Biochemist: What is the target, and how does the starting design sit on it?

The target is a PIN domain-containing protein from the Microgenomates group: MPRLPATERLPALKRKSLTVPRKAIPTPPNDNKARVVLDTGIVLSALIASKRKFIDSAPYQIIEALKIDMFHLIINADLLKEYDRVLQHKAKEGIIDSLHIGPLIKMVTDKGYINRMFVDKPVQTNKGTDNLLFDGSGMLGANYLVTKDMGDLKKIKIGNLKVIGPGDFLHKVLKIKT

The starting design is a 69-residue minibinder: MEEINYTEEQREYIEYVKVQAYGWLYSKGVNDVEEIAEKLRSIERDPEVLQEIVEEMLSDGYDIPSMSQ

Structure prediction before any mutation:
């Protein structure tokens, strides 16, 4: 970008005056539960399974485990936008029940924690928000990314974050038998 | 690219408020401009945080009046 500094959009000095409230940002309890990012496809598969009454589905069971706090969910705004965009599209196609979207988004918003490693400014534009989402090192970062798409995400070196399929996450991490 | 001069703690706070705003928006399925504006004012009163969120929502296609009025 040869000539558009950030100050043209907003004066940088106005942003410097922001005061962060002392206890604004909830953090996950120190309880050894996994800290987990759920890829959008997992959330979609859970709602597909819910509509079809397929309760043995690993994505469905992962959402049920979240409801009872078996793991700590990690989110950010970009992930919520992706959830809504994909779920609304699939509901228009009749693949999921549109009445399930609002309650799902409310639950993940209420239970989710932001990833503290996640909110940094991009160092490289090609690593973008996806790298920040998946850079889960440290105490408050994610331990796992649960996804059905292992090929694309395995290409990126991501700290101590483990990329895992929904079946393996359910059975090997949460120790839930279906 | 010239960086906006927020600290890590400030960026985390902005992200948290953004998650609360978009989470509410999507959970309700709201497209009413005035209902959105009323909710944003209830979540956050700092005009810099509000302006950041409003600018992002405008870029996402929501027609939200200026919160600096």
């Amino acid at each position: 970008m040869p000539r558009l500094p950030a100050t043209e959009r907003l004066p940088a000095l106005k942003r410097k005056s922001l005061t962060v409230p002392r206890k604004a940002i909830p953090t996950p309890p120190n309880d050894n539960k996994a800290r987990v990012v759920l890829d959008t496809g997992i959330v979609l598969s859970a709602l597909i399974a819910s509509k079809r009454k397929f309760i043995d589905s690993a994505p469905y069971q992962i959402i049920e485990a979240l409801k009872i706090d078996m793991f700590h969910l990690i989110i950010n705004a970009d992930l919520l936008k992706e959830y809504d965009r994909v779920l609304q599209h699939k509901a228009k196609e009749g693949i999921i029940d549109s009445l399930h979207i609002g309650p799902l988004i409310k639950m993940v918003t209420d239970k989710g924690y932001i990833n503290r490693m996640f909110v940094d400014k991009p160092v490289q534009t090609n690593k973008g928000t996806d790298n920040l989402l998946f850079d889960g090192s440290g105490m408050l970062g994610a331990n796992y990314l649960v996804t059905k798409d292992m090929g694309d995400l395995k290409k990126i070196k991501i700290g101590n974050l483990k990329v895992i399929g929904p079946g393996d996450f359910l059975h090997k991490v949460l120790k839930i038998k279906t | 690219m010239e960086e906006i001069n927020y600290t890590e703690e400030q960026r985390e706070y902005i992200e948290y408020v953004k998650v609360q705003a978009y989470g509410w928006l999507y959970s309700k399925g709201v497209n009413d401009v005035e209902e959105i504006a009323e909710k944003l004012r209830s979540i956050e009163r700092d005009p810099e945080v509000l302006q950041e969120i409003v600018e992002e929502m405008l870029s996402d296609g929501y027609d939200i009046p200026s919160m600096s009025q």

Structural biologist: Its first helix makes most of the contact. The early turns lie against the target's loop from Leu18 to Pro26, the middle meets target Asn76, Ala77 and Ile114, and the far end reaches target Lys81, Asp84 and Ile105. The binder's third helix adds salt bridges to target Lys81. All structures and binding changes here are computed predictions, with no measurement to confirm them.

Biochemist: The first variant puts aspartate in place of Glu2 and lysine in place of Glu55. How does it fare?

Structural biologist: It ranks better and becomes the parent sequence, the design that subsequent mutations build on. Neither position touches the target steadily, before or after. Binder Glu12 gains a hydrogen bond to the backbone of target Met117, but the contacts don't show why, or which mutation matters.

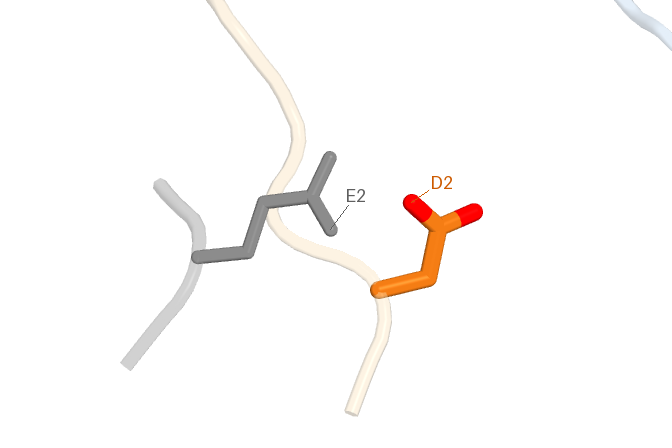
Aspartate in place of Glu2, with no target residue close enough to draw; close-ups show old side chains gray, new ones orange and target residues blue. Only one of the repeated predictions is pictured each time, with dashes for its possible hydrogen bonds; the discussion ignores those that don't recur across predictions.

Biochemist: What about alanine in place of Tyr22, with tryptophan in place of Ser27?

Structural biologist: That pair is predicted to weaken binding greatly. In the parent, these first-helix residues rest against the target, Tyr22 on Lys81 and Ser27 on Ile105 and Lys106. The variant has no reliable docking arrangement. Losing a broad ring or crowding a small site could each be responsible.

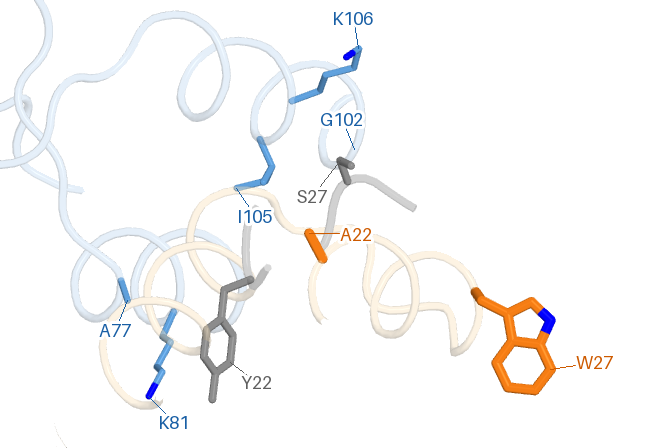
Alanine in place of Tyr22 and tryptophan in place of Ser27, laid onto the parent's pose by target Lys81, Ile105 and Lys106.

Biochemist: And arginine in place of both Tyr13 and Asp60?

Structural biologist: It ranks worse. Tyr13 covers the target's nonpolar Val20, Pro21 and Ile25. Arginine keeps only Ile25 of those, adding a hydrogen bond to the target's Lys23 backbone. At position 60, a salt bridge to target Lys81 gives way to a like charge that scarcely reaches it. The binder shifts, and either loss could contribute.

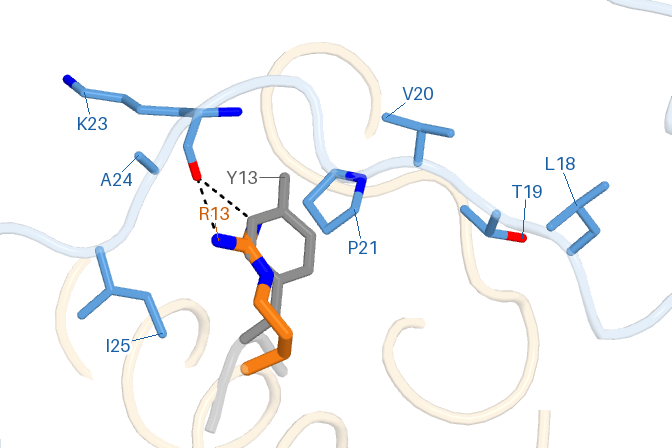
Arginine in place of Tyr13, near target Val20, Pro21, Lys23 and Ile25.

Biochemist: Suppose we have tryptophan in place of Glu8 and glycine in place of Tyr16.

Structural biologist: The ranking hardly moves, so the parent stays. Glu8 only grazes target Met117, whereas tryptophan lies against both it and target Arg116. Glycine gives up Tyr16's packing on target Ile25, Pro26 and Ile114. A gain may offset a loss, or neither may matter much.

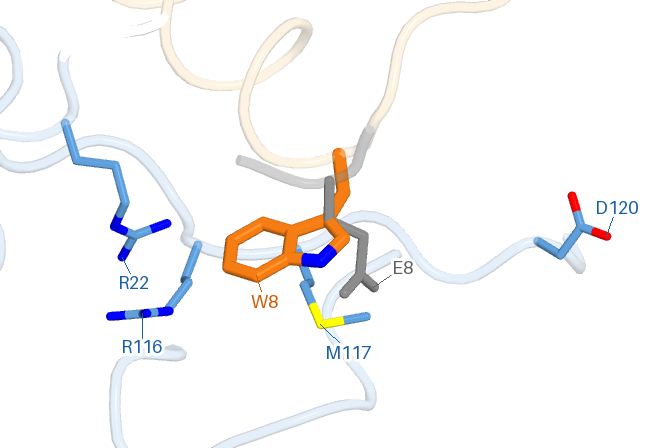
Tryptophan in place of Glu8, beside target Arg116 and Met117.

Biochemist: How about aspartate in place of Glu8, plus leucine in place of Glu56?

Structural biologist: This variant ranks far worse. Position 8 just brushes target Met117 either way. Glu56, in the third helix, forms a salt bridge with target Lys81, albeit near the like charge of target Asp78, and leucine makes no lasting contact. The lost bridge is a plausible cause, though the shorter aspartate could also destabilize the first helix.

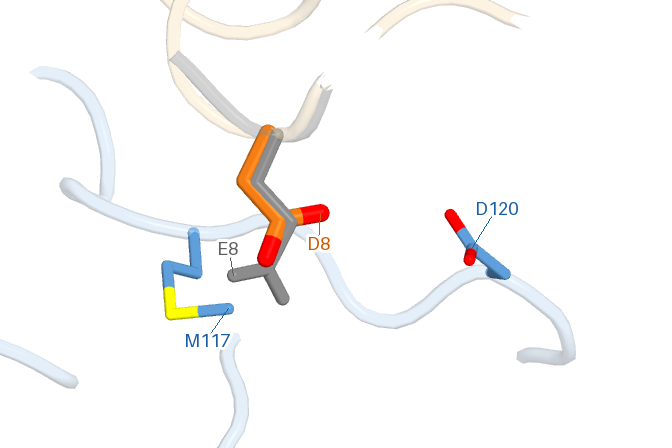
Aspartate in place of Glu8, near target Met117 and Asp120.

Biochemist: What happens with serine in place of Ile4 and glutamate in place of Ser27?

Structural biologist: Predicted binding diminishes sharply. Position 4, in the opening loop, goes from no steady contact to grazing target Lys16. Glutamate at 27 loses serine's packing on target Ile105 and hardly meets target Lys106, despite the opposite charge. Both variants that enlarge Ser27 fare badly, suggesting a preference for something small, though each has a second mutation.

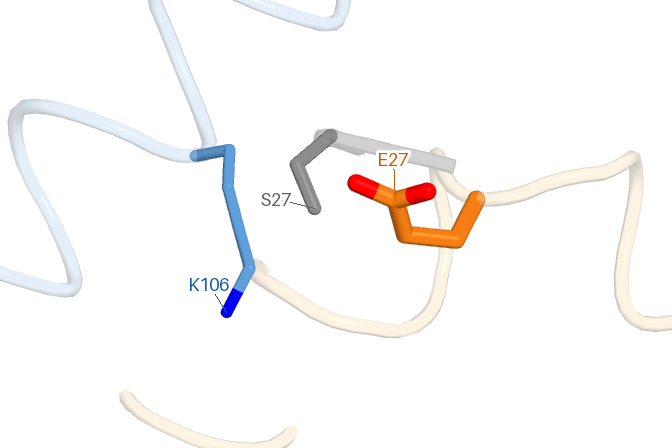
Glutamate in place of Ser27, beside target Lys106.

Biochemist: Next is valine in place of Pro65, with leucine in place of Ser68.

Structural biologist: Together they are predicted to strengthen binding, and both are carried forward. In the binder's tail, Pro65 has no stable contact, but valine settles against target Pro21 and Lys23, plausibly burying nonpolar surface. Position 68 stays free. The binder also shifts: its Val19 reaches target Thr109, its Gln20 hydrogen-bonds to that residue's backbone, and its Tyr22 replaces its Tyr26 against target Leu80. Neither mutation can take sole credit.

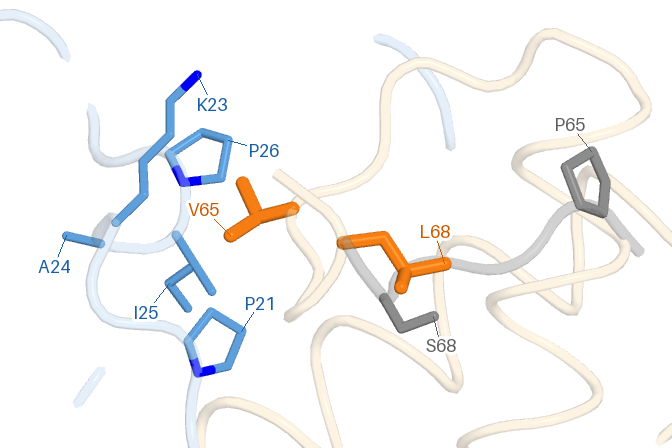
Valine in place of Pro65 and leucine in place of Ser68, with target Pro21, Lys23 and Ala24.

Biochemist: On that parent, what do alanine in place of Glu15 and lysine in place of Glu34 do?

Structural biologist: They are predicted to diminish binding. Glu15, midway along the first helix, lies against target Asn76 and Ile114 and hydrogen-bonds to the target's Ala77 backbone. Alanine can't make that bond and barely reaches the surface. In the second helix, reversing Glu34's charge removes a salt bridge to target Arg85. The pose shifts, and both losses may count.

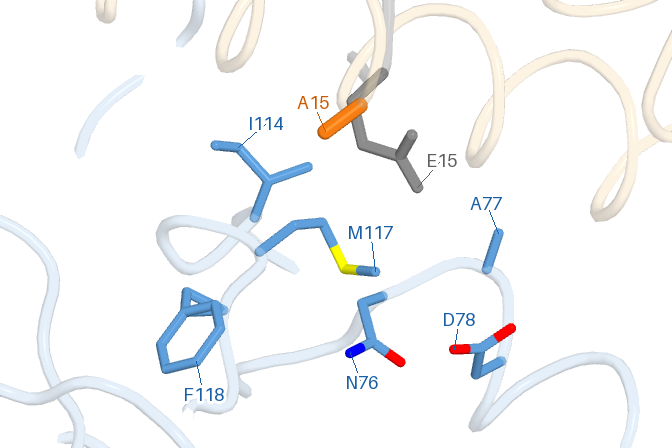
Alanine in place of Glu15, facing target Asn76, Ala77 and Ile114.

Biochemist: And arginine in place of Tyr6, along with arginine in place of Ala37?

Structural biologist: The result ranks much worse. Tyr6, in the opening loop, leans on target Leu18, while Ala37, in the second helix, sits against target Lys81. Neither arginine holds a contact, and the binder moves. Long, positive side chains probably suit neither a leucine's greasy surface nor a lysine's charge.

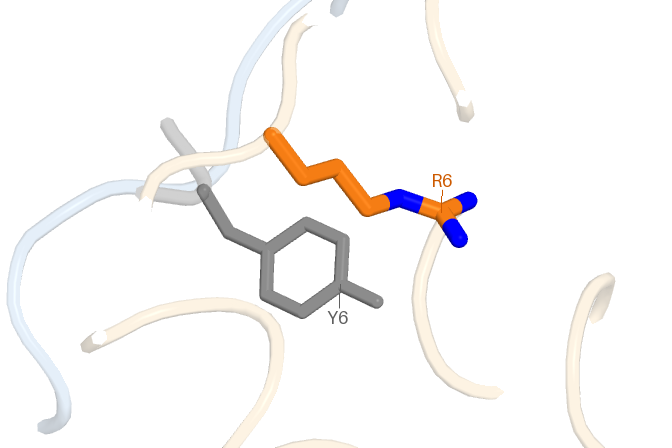
Arginine in place of Tyr6, with no target residue near enough to show.

Biochemist: What of proline in place of Ile4 and leucine in place of Glu15?

Structural biologist: A large drop in binding is predicted. Proline loses only a glancing touch on target Lys16. Leucine, though bulkier than alanine, also lacks Glu15's bond to target Ala77 and only skims target Ile114, and the pose shifts. Nonpolar bulk seems a poor substitute for a hydrogen-bond acceptor, although the proline may share the blame.

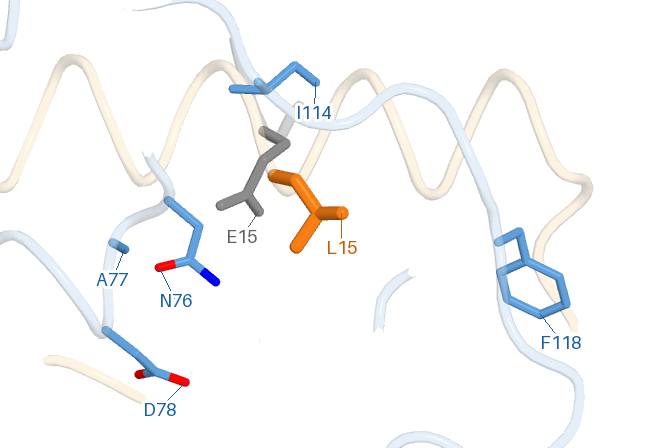
Leucine in place of Glu15, near target Asn76, Ala77 and Ile114.

Biochemist: Now take glutamate in place of Ile4 and tryptophan in place of Glu9.

Structural biologist: It ranks about level with the parent, which stays. Position 4 again loses its faint touch on target Lys16. Position 9, early in the first helix, trades target Val20 for target Lys23 and Ala24. Binder Leu68 takes over from Val65 against target Pro21 and Lys23, so contacts seem to be exchanged without net benefit.

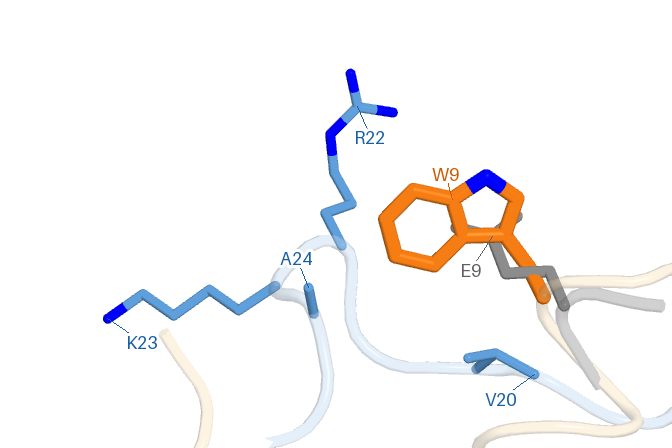
Tryptophan in place of Glu9, by target Val20, Lys23 and Ala24.

Biochemist: Does proline in place of Glu8, with threonine in place of Asn31, change anything?

Structural biologist: Predicted binding is essentially unchanged, and neither is kept. Glu8 grazes target Arg116 and Phe118, while proline rests on target Val119; a helix's first turn often tolerates proline. Loop residue 31 hydrogen-bonds to target Gln88 through its own backbone, which threonine does too.

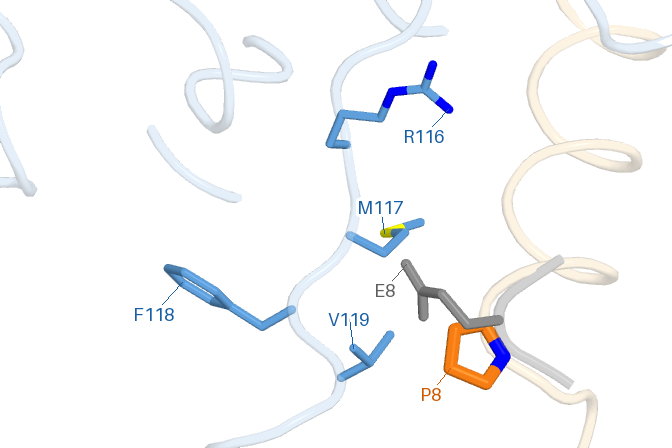
Proline in place of Glu8, near target Arg116, Phe118 and Val119.

Biochemist: And glutamine in place of Asn31, with glutamate in place of Asp46?

Structural biologist: The ranking is about the same, leaving the parent as it is. The backbone bond to target Gln88 survives, consistent with its depending little on the side chain. Position 46 is in a loop and has no steady target contact with either acid.

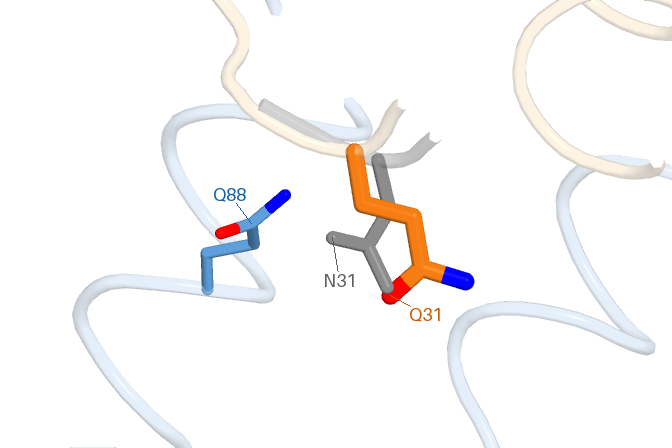
Glutamine in place of Asn31, beside target Gln88.

Biochemist: What about glutamate in place of Ile4, this time with methionine in place of Ser66?

Structural biologist: That combination ranks worse. Only slight contacts vanish directly: Ile4's with target Lys16 and, in the tail, Ser66's with target Pro21. But the binder shifts, pulling its Val19 and Gln20 off target Thr109. Since the same glutamate appears in a neutral variant, methionine is the likelier cause, though its contacts don't explain the movement.

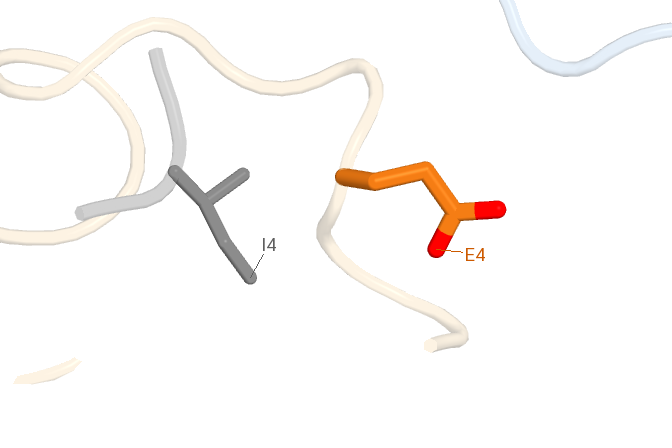
Glutamate in place of Ile4, with no target residue within drawing range.

Biochemist: How do threonine in place of Glu15 and methionine in place of Lys18 fare?

Structural biologist: They are predicted to weaken binding. Methionine lies on target Ala77 as the binder's lysine does. Threonine preserves the packing on target Asn76 and Ile114 but not the bond to the Ala77 backbone, probably being too short. Binder Val33 and Ala37 also leave target Lys81. Every Glu15 replacement so far loses that bond and ranks lower, which suggests it matters, though none comes alone.

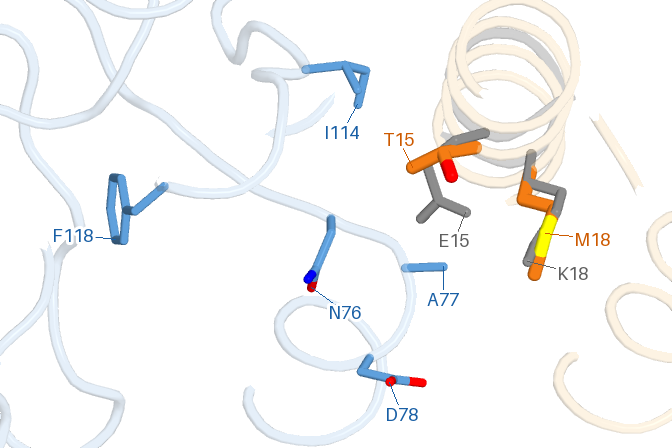
Threonine in place of Glu15 and methionine in place of Lys18, near target Asn76, Ala77 and Ile114.

Biochemist: Consider histidine in place of Val19 and aspartate in place of Gln20.

Structural biologist: That ranks far below the parent. Val19 nestles among target Ile75, Asn76, Ala77, Thr109 and Ile114, while Gln20 bonds to the target's Thr109 backbone. The variant yields no dependable pose. Histidine may be too large and polar for that hollow, and aspartate normally can't donate a hydrogen bond as glutamine can.

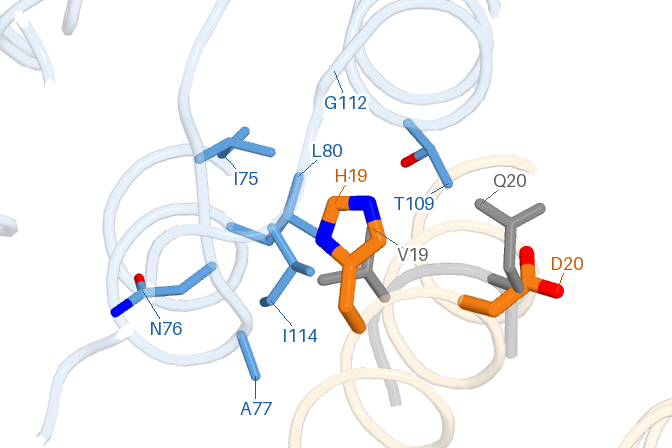
Histidine in place of Val19 and aspartate in place of Gln20, by target Ile75, Ala77, Thr109 and Ile114.

Biochemist: What comes of aspartate in place of Asn5 and threonine in place of Tyr22?

Structural biologist: Binding is predicted to diminish. Position 5, in the opening loop, merely swaps a brush with target Arg15 for one with target Lys14. Tyr22 spans target Leu80, Lys81, Asp84 and Ile105 and hydrogen-bonds to Asp84; threonine retains only Leu80. As with alanine there, a small side chain seems unable to replace the ring.

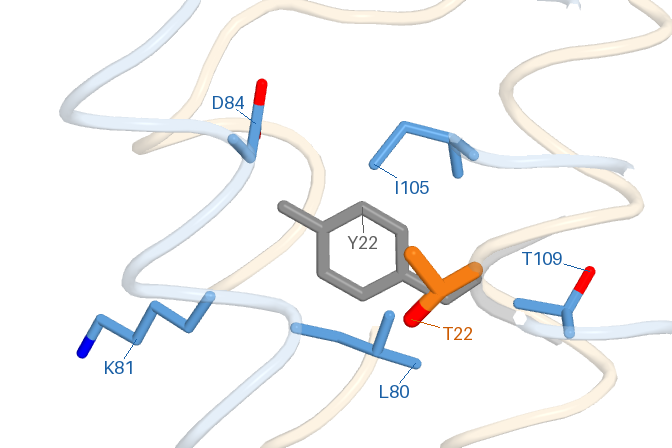
Threonine in place of Tyr22, facing target Leu80, Lys81, Asp84 and Ile105.

Biochemist: And aspartate in place of Asn5, with glutamine in place of Glu34?

Structural biologist: This variant ranks worse. Position 5 loses its light touch on target Arg15. Glutamine has glutamate's shape without its charge, and the salt bridge to target Arg85 disappears as the binder shifts off target Thr109. With the lysine result, that suggests position 34 needs an acid, though aspartate at 5 may also cost something.

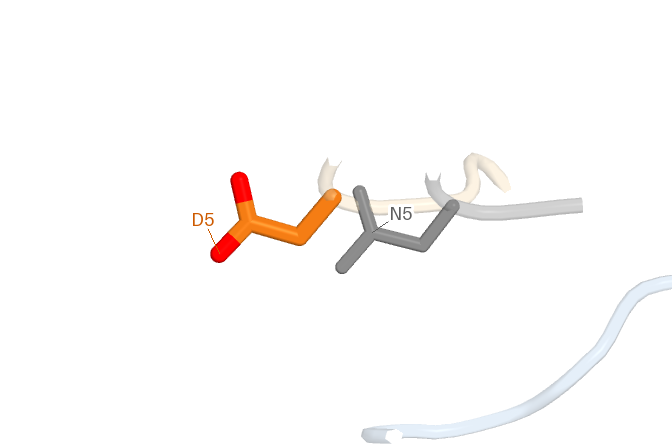
Aspartate in place of Asn5, with no target residue close enough to appear.

Biochemist: Which design comes out best overall?

Structural biologist: The one with aspartate in place of Glu2, lysine in place of Glu55, valine in place of Pro65 and leucine in place of Ser68. It ranks far better than the start, and its interface is predicted with confidence.

Its sequence is: MDEINYTEEQREYIEYVKVQAYGWLYSKGVNDVEEIAEKLRSIERDPEVLQEIVKEMLSDGYDIVSMLQ

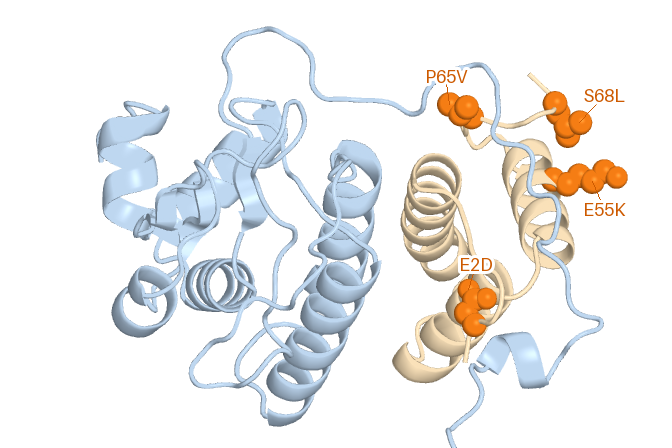
The final complex, with the target pale blue, the binder pale orange and side chains that differ from the start as orange spheres.

Biochemist: So what does this target want from a binder?

Structural biologist: With the caveat that the mutations all come in pairs, the predictions favor a first helix that carries the interface. That means glutamate at 15 for the target's Ala77 backbone, a compact nonpolar residue at 19, and a hydrogen-bonding side chain at 20 for target Thr109. Tyrosines at 22 and 26 bond to target Asp84 and cover target Ile105. Aromatic rings at 6 and 13, with valine at 65, suit the target's nonpolar stretch from Leu18 to Ile25, and an acid at 34 pairs with target Arg85.

Positions 31 and 46 appear tolerant of similar residues. The predictions disfavor enlarging Ser27, shrinking Tyr22, removing the acid at 15, 34 or 56, and placing positive charge near target Lys81.